The target was a nucleotidyltransferase domain-containing protein from Prevotella.

Target sequence (residues cited without a prefix): MEARLYGSEARGDARPDSDIDLLILVDQPTVTGKDEDAIFAPLYQLELQSGVIINPLIIPKSQWGANVSPFYINVENEGVVL

Starting antibody Fv (heavy chain H: and light chain L:, each numbered sequentially): VH: QVQLQESGPGLVKPSETLSLTCTVSGGSISYSFLYWGWIRQPPGKGLEWIGSINHRGSANYNPSLKSRVTISVDTSKNQFSLKMNSMTAADTAVYYCAREYVYKYLGEYLRRFYYFNYWGQGTLVTVSS VL: QSALTQPPSVSGAPGQRVAISCTGSSANIGAGYAVHWYQQLPRTAPKLLIYGGSFRASGVPDRFSGSQSGTSASLVITGLQPEDEADYFCQSVDDSTGARVFGTGTKVTVL

The predicted pose of the binder on its target:
């Protein structure tokens, strides 16, 4: 599993109240509800502790980059591997 | 593992109020990046979004229905509900509750994801005298 | 209420390729809203098939693929199987109202 920060936080131009945009690439070929729950619970705890909203997007690693889109290009250009 | 189940009456008289509840099990309703939606489907027709709500009670409604729809959430019961006033025969439909994943990327490419990845089995509501 | 436009029906023989268009406007797909696709088997709830334009949901075989460009999207089924006979709906968001908007629906018939 790999996590990447992107959006304004990755660019360094985030406002203090900006959401954190987080791409999570999972090794499984598909994302199940169990996979989602295992990821969501710790992120929710982090939101409670920090007061910052986290926007996770969970995609199978094998599907990331299979189709090149403007979204894919933008995240690949600005994303920071955590 | 997340499951949604609609409950409420299957028959409503014209001009009366529909009240439905969706019970969520196998997952928490309280995540900030999730919304909880109601969608309906008249027999033999397409899908119509009614509205969505988050765990804090912030709701968005279909503009064509907004004047008579209220969606509410009860986080202590892991439930959300639909009330629709002034029911008519045109409101006869299968009513679904669904979990909505909301992702708002506002970067250079404004890619925004609003999709329903878990659905209840649906409940038929008939409006008849 | 404006909806995303889909052909009412498409058909193909087993093993063939079918494509379903989803036509929107600059006010929805063209405003940067991703297109999602749902499969609805007879007398069942819709099931998420494609999200984010091209990502397959859990349990969806790779013979299903999605794409979007400009104000339109497409769902392609290759190697058509009898179990693919269903209704298919695209979905996006109207930028002016925030309303979630479903397409008009396409019945896929396997000959």
């Amino acid at each position: 599993m790999e996590a990447r920060l992107y959006g304004s936080e990755a660019r360094g131009d985030a406002r203090p109240d900006s959401d954190i945009d987080l791409l999570i690439l999972v090794d499984q070929p598909t994302v199940t509800g169990k996979d989602e729950d295992a990821i969501f619970a710790p992120l929710y705890q982090l939101e409670l502790q920090s007061g910052v909203i986290i926007n996770p997007l969970i995609i199978p690693k094998s599907q990331w980059g299979a189709n090149v889109s403007p979204f894919y290009i933008n995240v690949e250009n600005e994303g920071v591997v955590l | 593992q997340v499951q949604l189940q609609e409950s409420g009456p299957g028959l409503v008289k014209p001009s009366e109020t529909l009240s439905l509840t969706c019970t969520v099990s196998g997952g928490s309703i309280s995540y900030s990046f999730l919304y909880w939606g109601w969608i309906r489907q008249p027999p033999g027709k397409g899908l119509e979004w009614i509205g969505s709500i988050n765990h804090r009670g912030s709701a968005n409604y279909n503009p064509s229905l907004k004047s008579r729809v209220t969606i509410s959430v009860d986080t202590s019961k892991n439930q959300f509900s639909l009330k629709m006033n002034s029911m008519t025969a045109a409101d006869t439909a299968v009513y679904y509750c669904a979990r909505e994943y909301v992702y708002k990327y506002l970067g250079e490419y404004l890619r925004r994801f609003y999709y329903f990845n878990y659905w209840g089995q649906g409940t038929l509501v008939t409006v008849s005298s | 209420q404006s909806a995303l436009t889909q052909p009412p029906s498409v058909s193909g023989a087993p093993g063939q390729r079918v494509a379903i268009s989803c036509t929107g406007s600059s006010a929805n797909i063209g405003a940067g809203y991703a297109v999602h696709w749902y499969q609805q088997l007879p007398r069942t709830a819709p099931k998420l098939l494609i999200y984010g334009g091209s990502f397959r949901a859990s349990g969806v075989p790779d013979r299903f693929s999605g794409s979007q460009s400009g104000t339109s999207a497409s769902l392609v089924i290759t190697g058509l199987q009898p179990e693919d006979e269903a209704d298919y709906f695209c979905q996006s968001v109207d930028d002016s109202t925030g309303a979630r908007v479903f397409g008009t629906g396409t019945k896929v018939t396997v000959l």

Every structure and binding effect described here was computed, not measured.

The first candidate, H:G26D/H:F33I, was predicted to bind about as strongly as the starting design, which remained the template. In CDR-H1, isoleucine covered F40 and P56 as phenylalanine had, suggesting that a smaller hydrophobic side chain could serve there. H:D26, like the glycine before it, only grazed D37.

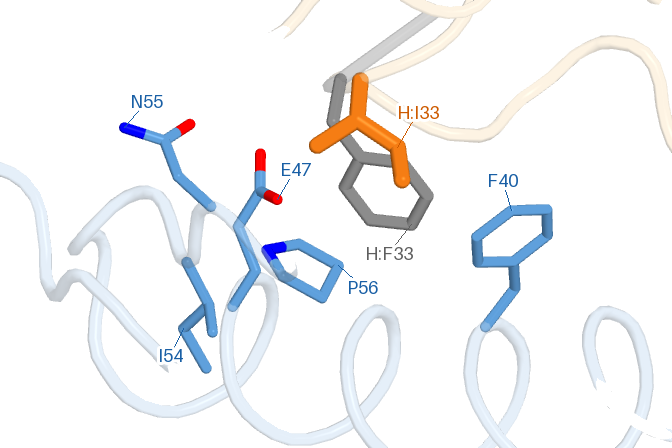
H:F33I near F40 and P56, with the old side chain gray, the new one orange and target residues blue. Here and below, any dashes link polar atoms that lie close in one sampled model; some don't hold up in repeat predictions, and the text doesn't count them.

With H:Y101F/L:F55L, predicted binding went down. In the template, H:Y101 of CDR-H3 lay against F40 and hydrogen-bonded to the P56 backbone, while L:F55 of CDR-L2 covered I59 and W64. The candidate could not be placed reliably, so the missing hydroxyl and the missing ring were both only possible causes.

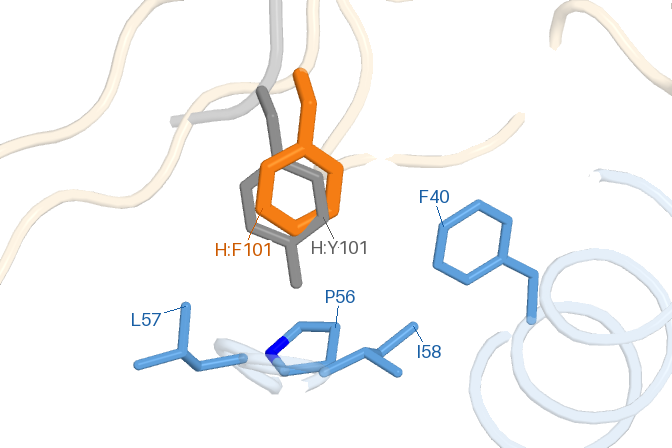
H:Y101F beside F40, P56 and L57.

The computed effect of H:Y103I/H:Y109G on binding was roughly null, and the template was kept. Isoleucine retained L57 but gave up the tyrosine's contacts with Y6, N55 and P56. Glycine exchanged packing against P70 and N74 for a backbone hydrogen bond with F71. The H:E108 backbone also bonded to N74, so main-chain contacts may have offset the lost rings.

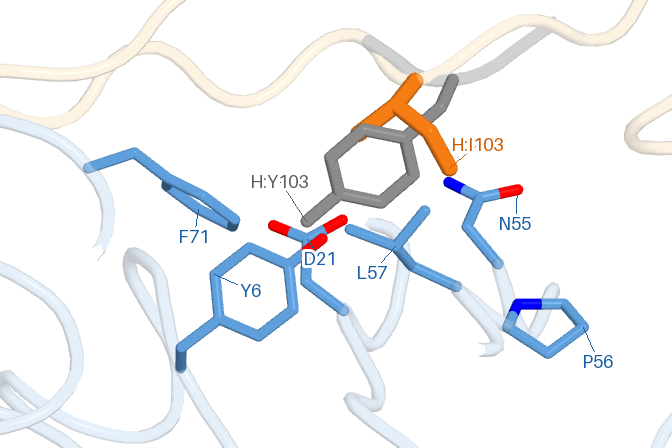
H:Y103I among Y6, N55, P56 and L57.

The verdict on H:R99G/H:Y105R/L:Y51K was greatly reduced predicted binding. No dependable pose emerged. In the template, H:R99 formed a salt bridge with E36, H:Y105 touched Y6 and F71 and bonded to N74 and E78, and framework residue L:Y51 bonded to the I58 backbone. Disturbing any of these could have been costly.

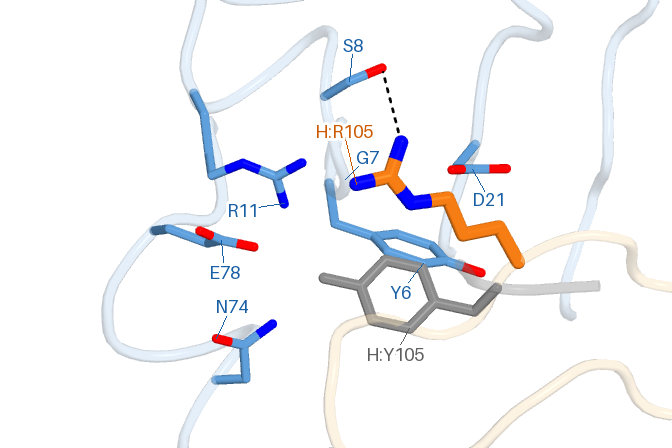
H:Y105R near Y6, N74 and E78.

Set against the template, H:G107K/L:Y51F was about equal in modelled binding and was not adopted. Lysine made no lasting contact where glycine had brushed R11, although H:E108 gained a salt bridge to that arginine and H:Y105 lost several contacts. Phenylalanine could not hydrogen-bond to I58, which suggested that this bond was dispensable or readily compensated.

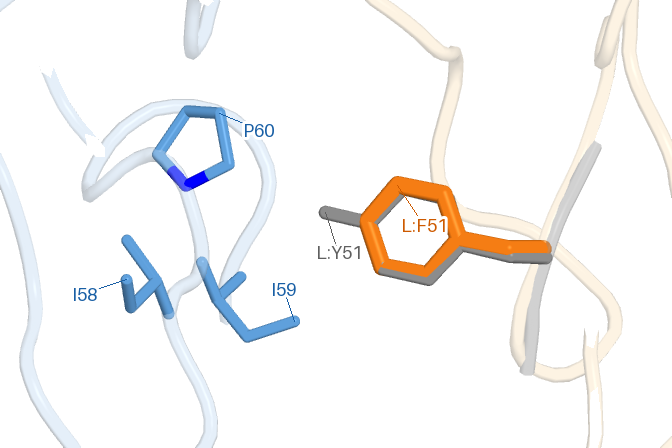
L:Y51F alongside I58, I59 and P60.

When given H:F33Y/H:Y109L/L:Y51V, the binder was expected to bind far less strongly. The original residues had met F40 and P56, P70 and N74, and the I58 backbone, respectively. A hydroxyl in a hydrophobic contact or the loss of either tyrosine ring might have hurt, but the new pose was too uncertain to tell.

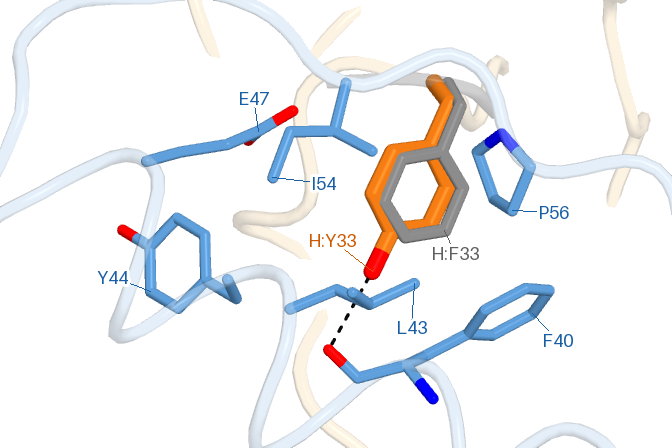
H:F33Y near F40, L43 and P56.

With H:Y31F/H:Y101R/L:G53F, predicted binding went up, and this candidate became the template. H:F31 kept the contacts with F40, A41 and Y44. H:R101 preserved the F40 packing and the P56 backbone bond and added a bond to N55, as suits a long side chain tipped with hydrogen-bond donors. L:F53 laid a ring across S69, P70 and F71, where glycine had held nothing.

The pose shifted, bringing H:S32 and H:F33 onto I53 and taking H:Y103 and H:Y105 off Y6. Both the new ring and the arginine plausibly helped, but their shares could not be separated.

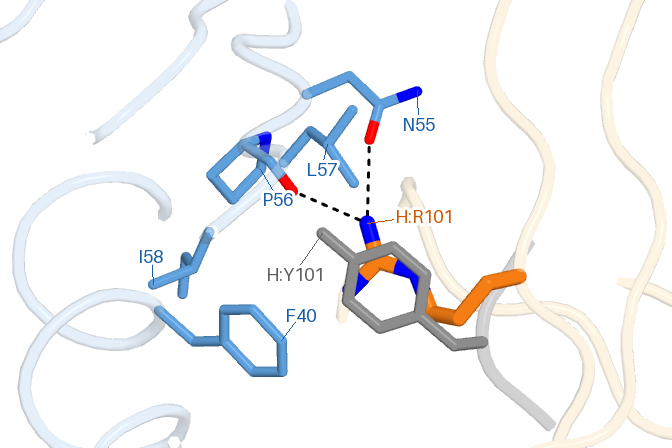
H:Y101R beside F40, N55 and P56.

The computed effect of H:S28P/H:Y103I was favorable, and both substitutions were carried forward. Isoleucine gave up N55 and P56 but kept L57 and reached F71, a hydrophobic pair suited to its branched side chain. Proline made no steady contact, while L:S58 and L:G59 gained bonds to T30. H:Y103I had earlier been part of a neutral pair, so the shifted pose or the accompanying substitution may have made the difference.

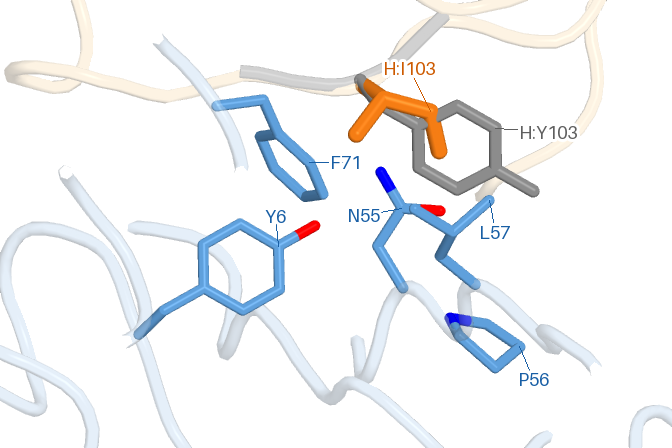
H:Y103I next to L57 and F71.

The verdict on H:G107A/H:Y109G was improved predicted binding, making this the template. Local contacts explained little: alanine only skimmed P70, and neither residue at H:109 held the target. Elsewhere, H:P28 met Y44, the H:S32 backbone bonded to E47, and H:F33 regained a lost contact with I53. A change in CDR-H3 shape may have let CDR-H1 settle closer.

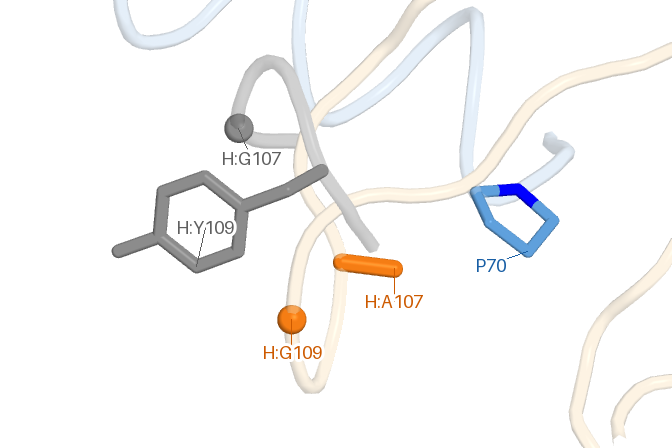
H:G107A/H:Y109G near P70, with the previous binder laid onto the new pose.

Compared with that template, H:R101I/H:F113Y/L:F55L was far inferior in predicted binding and gave no trustworthy pose. Isoleucine could not supply the arginine's side-chain hydrogen bonds at N55 and P56. Tyrosine added a hydroxyl to a ring that had met F71, and leucine replaced the ring against I59, W64 and F71. L:F55L had now appeared in two weakened candidates, though never alone.

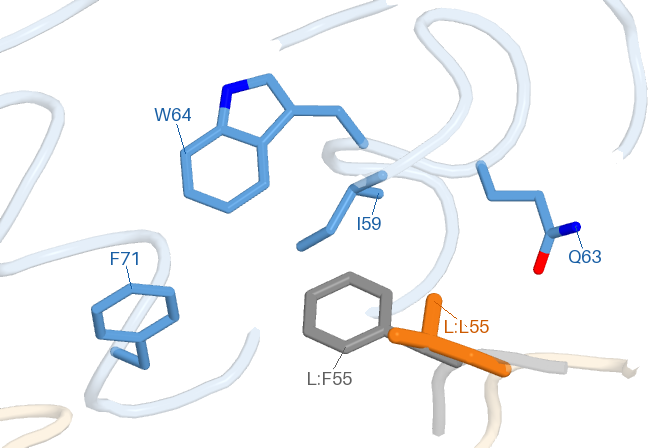
L:F55L among I59, W64 and F71.

With H:L106N/L:F53M/L:S54V, the binder was predicted to hold the target much less strongly. Asparagine replaced the leucine's R11 packing and backbone bond to N74 with a backbone bond to R11. Valine met N67 as serine had. Methionine left P70 and only brushed S69 and F71, suggesting that a flexible chain stood in poorly for the flat ring.

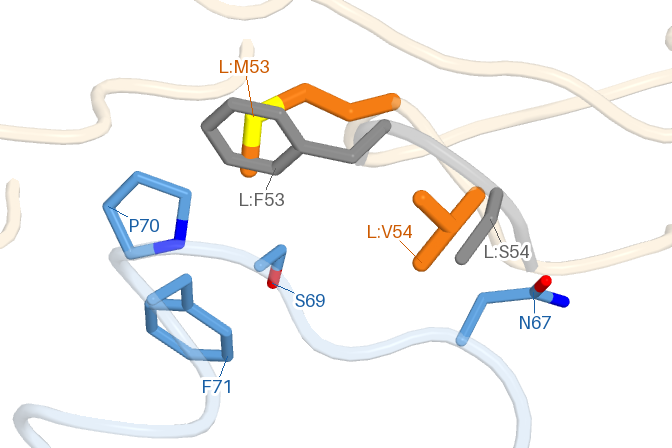
L:F53M/L:S54V facing N67, S69, P70 and F71.

Under H:P28F/H:A107F/L:F53G, modelled binding fell sharply. Returning L:53 to glycine removed its packing on S69, P70 and F71, and H:F28 lost the proline's contact with Y44. The pose moved, and CDR-H1 lost bonds to Y44 and E47. New contacts, including H:F107 against R11, evidently did not compensate.

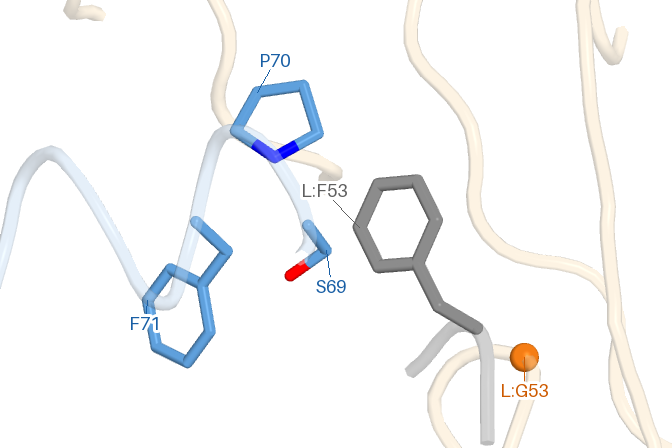
L:F53G opposite S69, P70 and F71.

The predicted effect of H:Y105F/H:A107S was unfavorable. The local contacts did not explain this: phenylalanine kept P70, F71 and N74 and added Y6, while serine bonded to R11 where alanine had grazed P70. The cost may have lain farther away, where H:Q1 released D37 and both H:P28 and H:S30 released Y44.

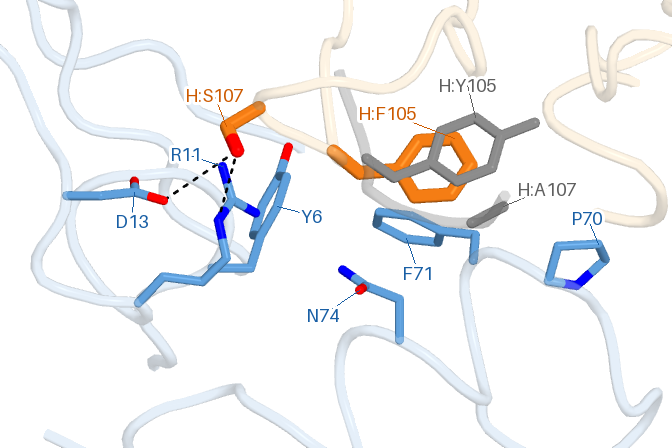
H:Y105F/H:A107S near Y6, R11, F71 and N74.

The verdict on H:R56F/L:F53I was much weaker computed binding. Neither new side chain kept hold of the target. H:R56, in CDR-H2, had only skirted E47 and I53, so losing the L:F53 ring from S69, P70 and F71 seemed the likelier cause. That reading also fitted the candidates with methionine and glycine there.

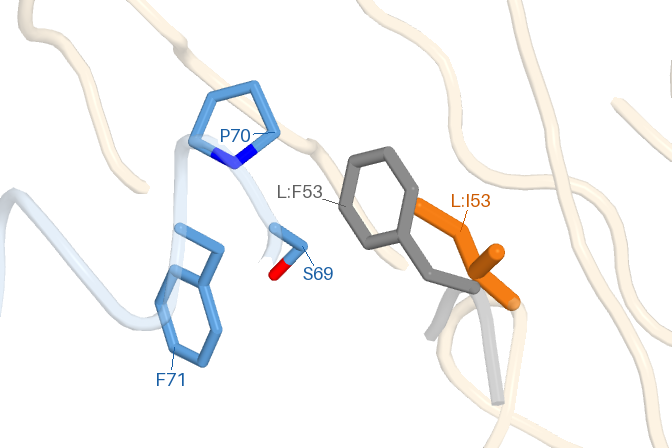
L:F53I beside S69, P70 and F71.

Set against the template, H:I103M/H:Y105F was inferior in predicted binding. Methionine still met L57 and F71, and phenylalanine still met P70, F71 and N74, leaving no clear local cause. Contacts with D37, Y44 and E47 were lost elsewhere. Both candidates carrying H:Y105F had fared worse, hinting at an indirect role for the hydroxyl.

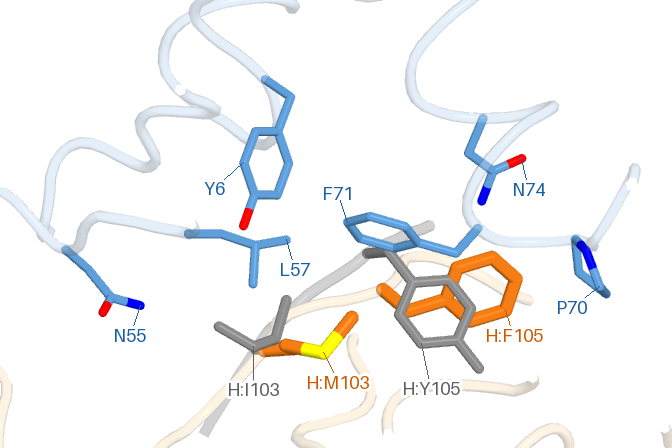
H:I103M/H:Y105F among L57, P70, F71 and N74.

Once given H:S32R/H:Y105T, the binder was expected to bind far more weakly. Arginine stayed on I53 and exchanged the serine's hydrogen bonds to E47 for a salt bridge, while nearby H:P28 and H:F33 lost Y44 and I53, respectively. Threonine kept F71 but lost P70 and N74. Crowding at one site and poor coverage at the other may have outweighed the charge pair.

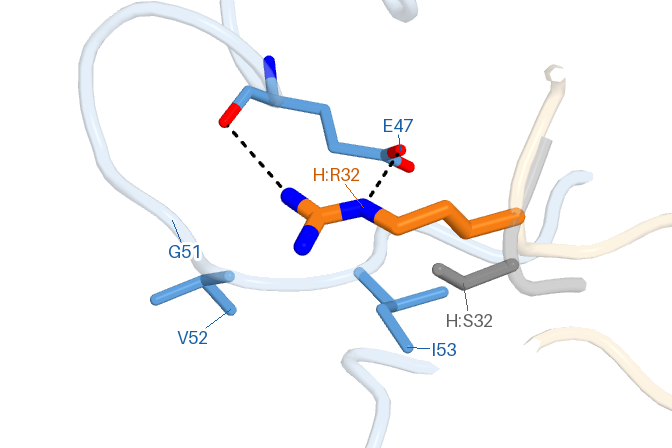
H:S32R next to E47 and I53.

With H:Y105H/H:F113I/H:Y115V, predicted binding dropped steeply. Histidine lay against D21 instead of P70, F71 and N74. Isoleucine lost the phenylalanine's contact with F71, and valine lost a light touch on L57. Shrinking these aromatic residues together probably left the surface around F71 poorly covered.

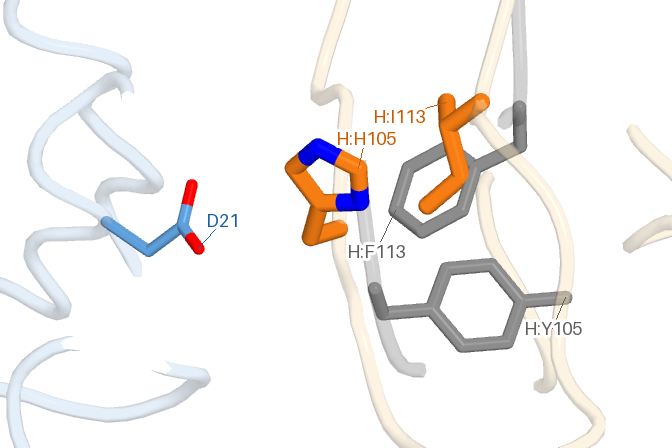
H:Y105H/H:F113I with D21, the previous binder laid onto the new pose.

The best design overall combined H:S28P/H:Y31F/H:Y101R/H:Y103I/H:G107A/H:Y109G/L:G53F and was predicted to bind far better than the starting antibody.

Its sequence: VH: QVQLQESGPGLVKPSETLSLTCTVSGGPISFSFLYWGWIRQPPGKGLEWIGSINHRGSANYNPSLKSRVTISVDTSKNQFSLKMNSMTAADTAVYYCARERVIKYLAEGLRRFYYFNYWGQGTLVTVSS VL: QSALTQPPSVSGAPGQRVAISCTGSSANIGAGYAVHWYQQLPRTAPKLLIYGFSFRASGVPDRFSGSQSGTSASLVITGLQPEDEADYFCQSVDDSTGARVFGTGTKVTVL

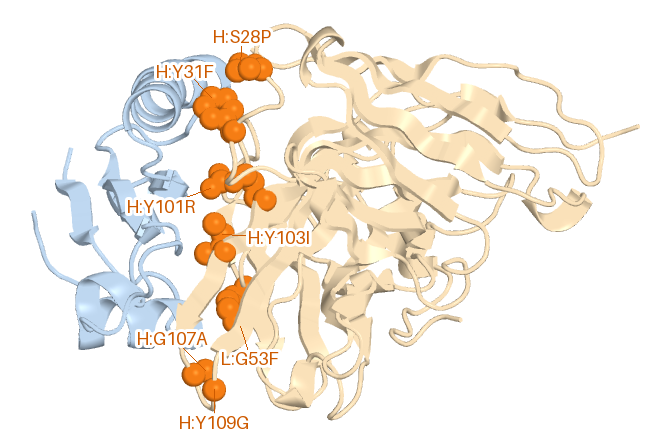
The whole final complex, with the target pale blue, the binder pale orange and side chains that differ from the start as orange spheres.

The predictions favored broad hydrophobic cover around P70 and F71, supplied by rings at L:F53, H:Y105 and H:F113. Branched H:I103 extended that cover to L57, and aromatic L:F55 to I59 and W64. A second patch paired H:P28, H:F31 and H:F33 with the surface around F40 and Y44. Polar contacts came from H:R101 at N55 and the P56 backbone, H:R99 at E36, and small H:S32 at E47. Small residues were also favored at H:107 and H:109.

Because substitutions always came in groups, these preferences remained inferences. The predictions argued most consistently against replacing L:F53, L:F55 or H:Y105, and against gaining a local contact while loosening the hold of CDR-H1 on Y44 and E47.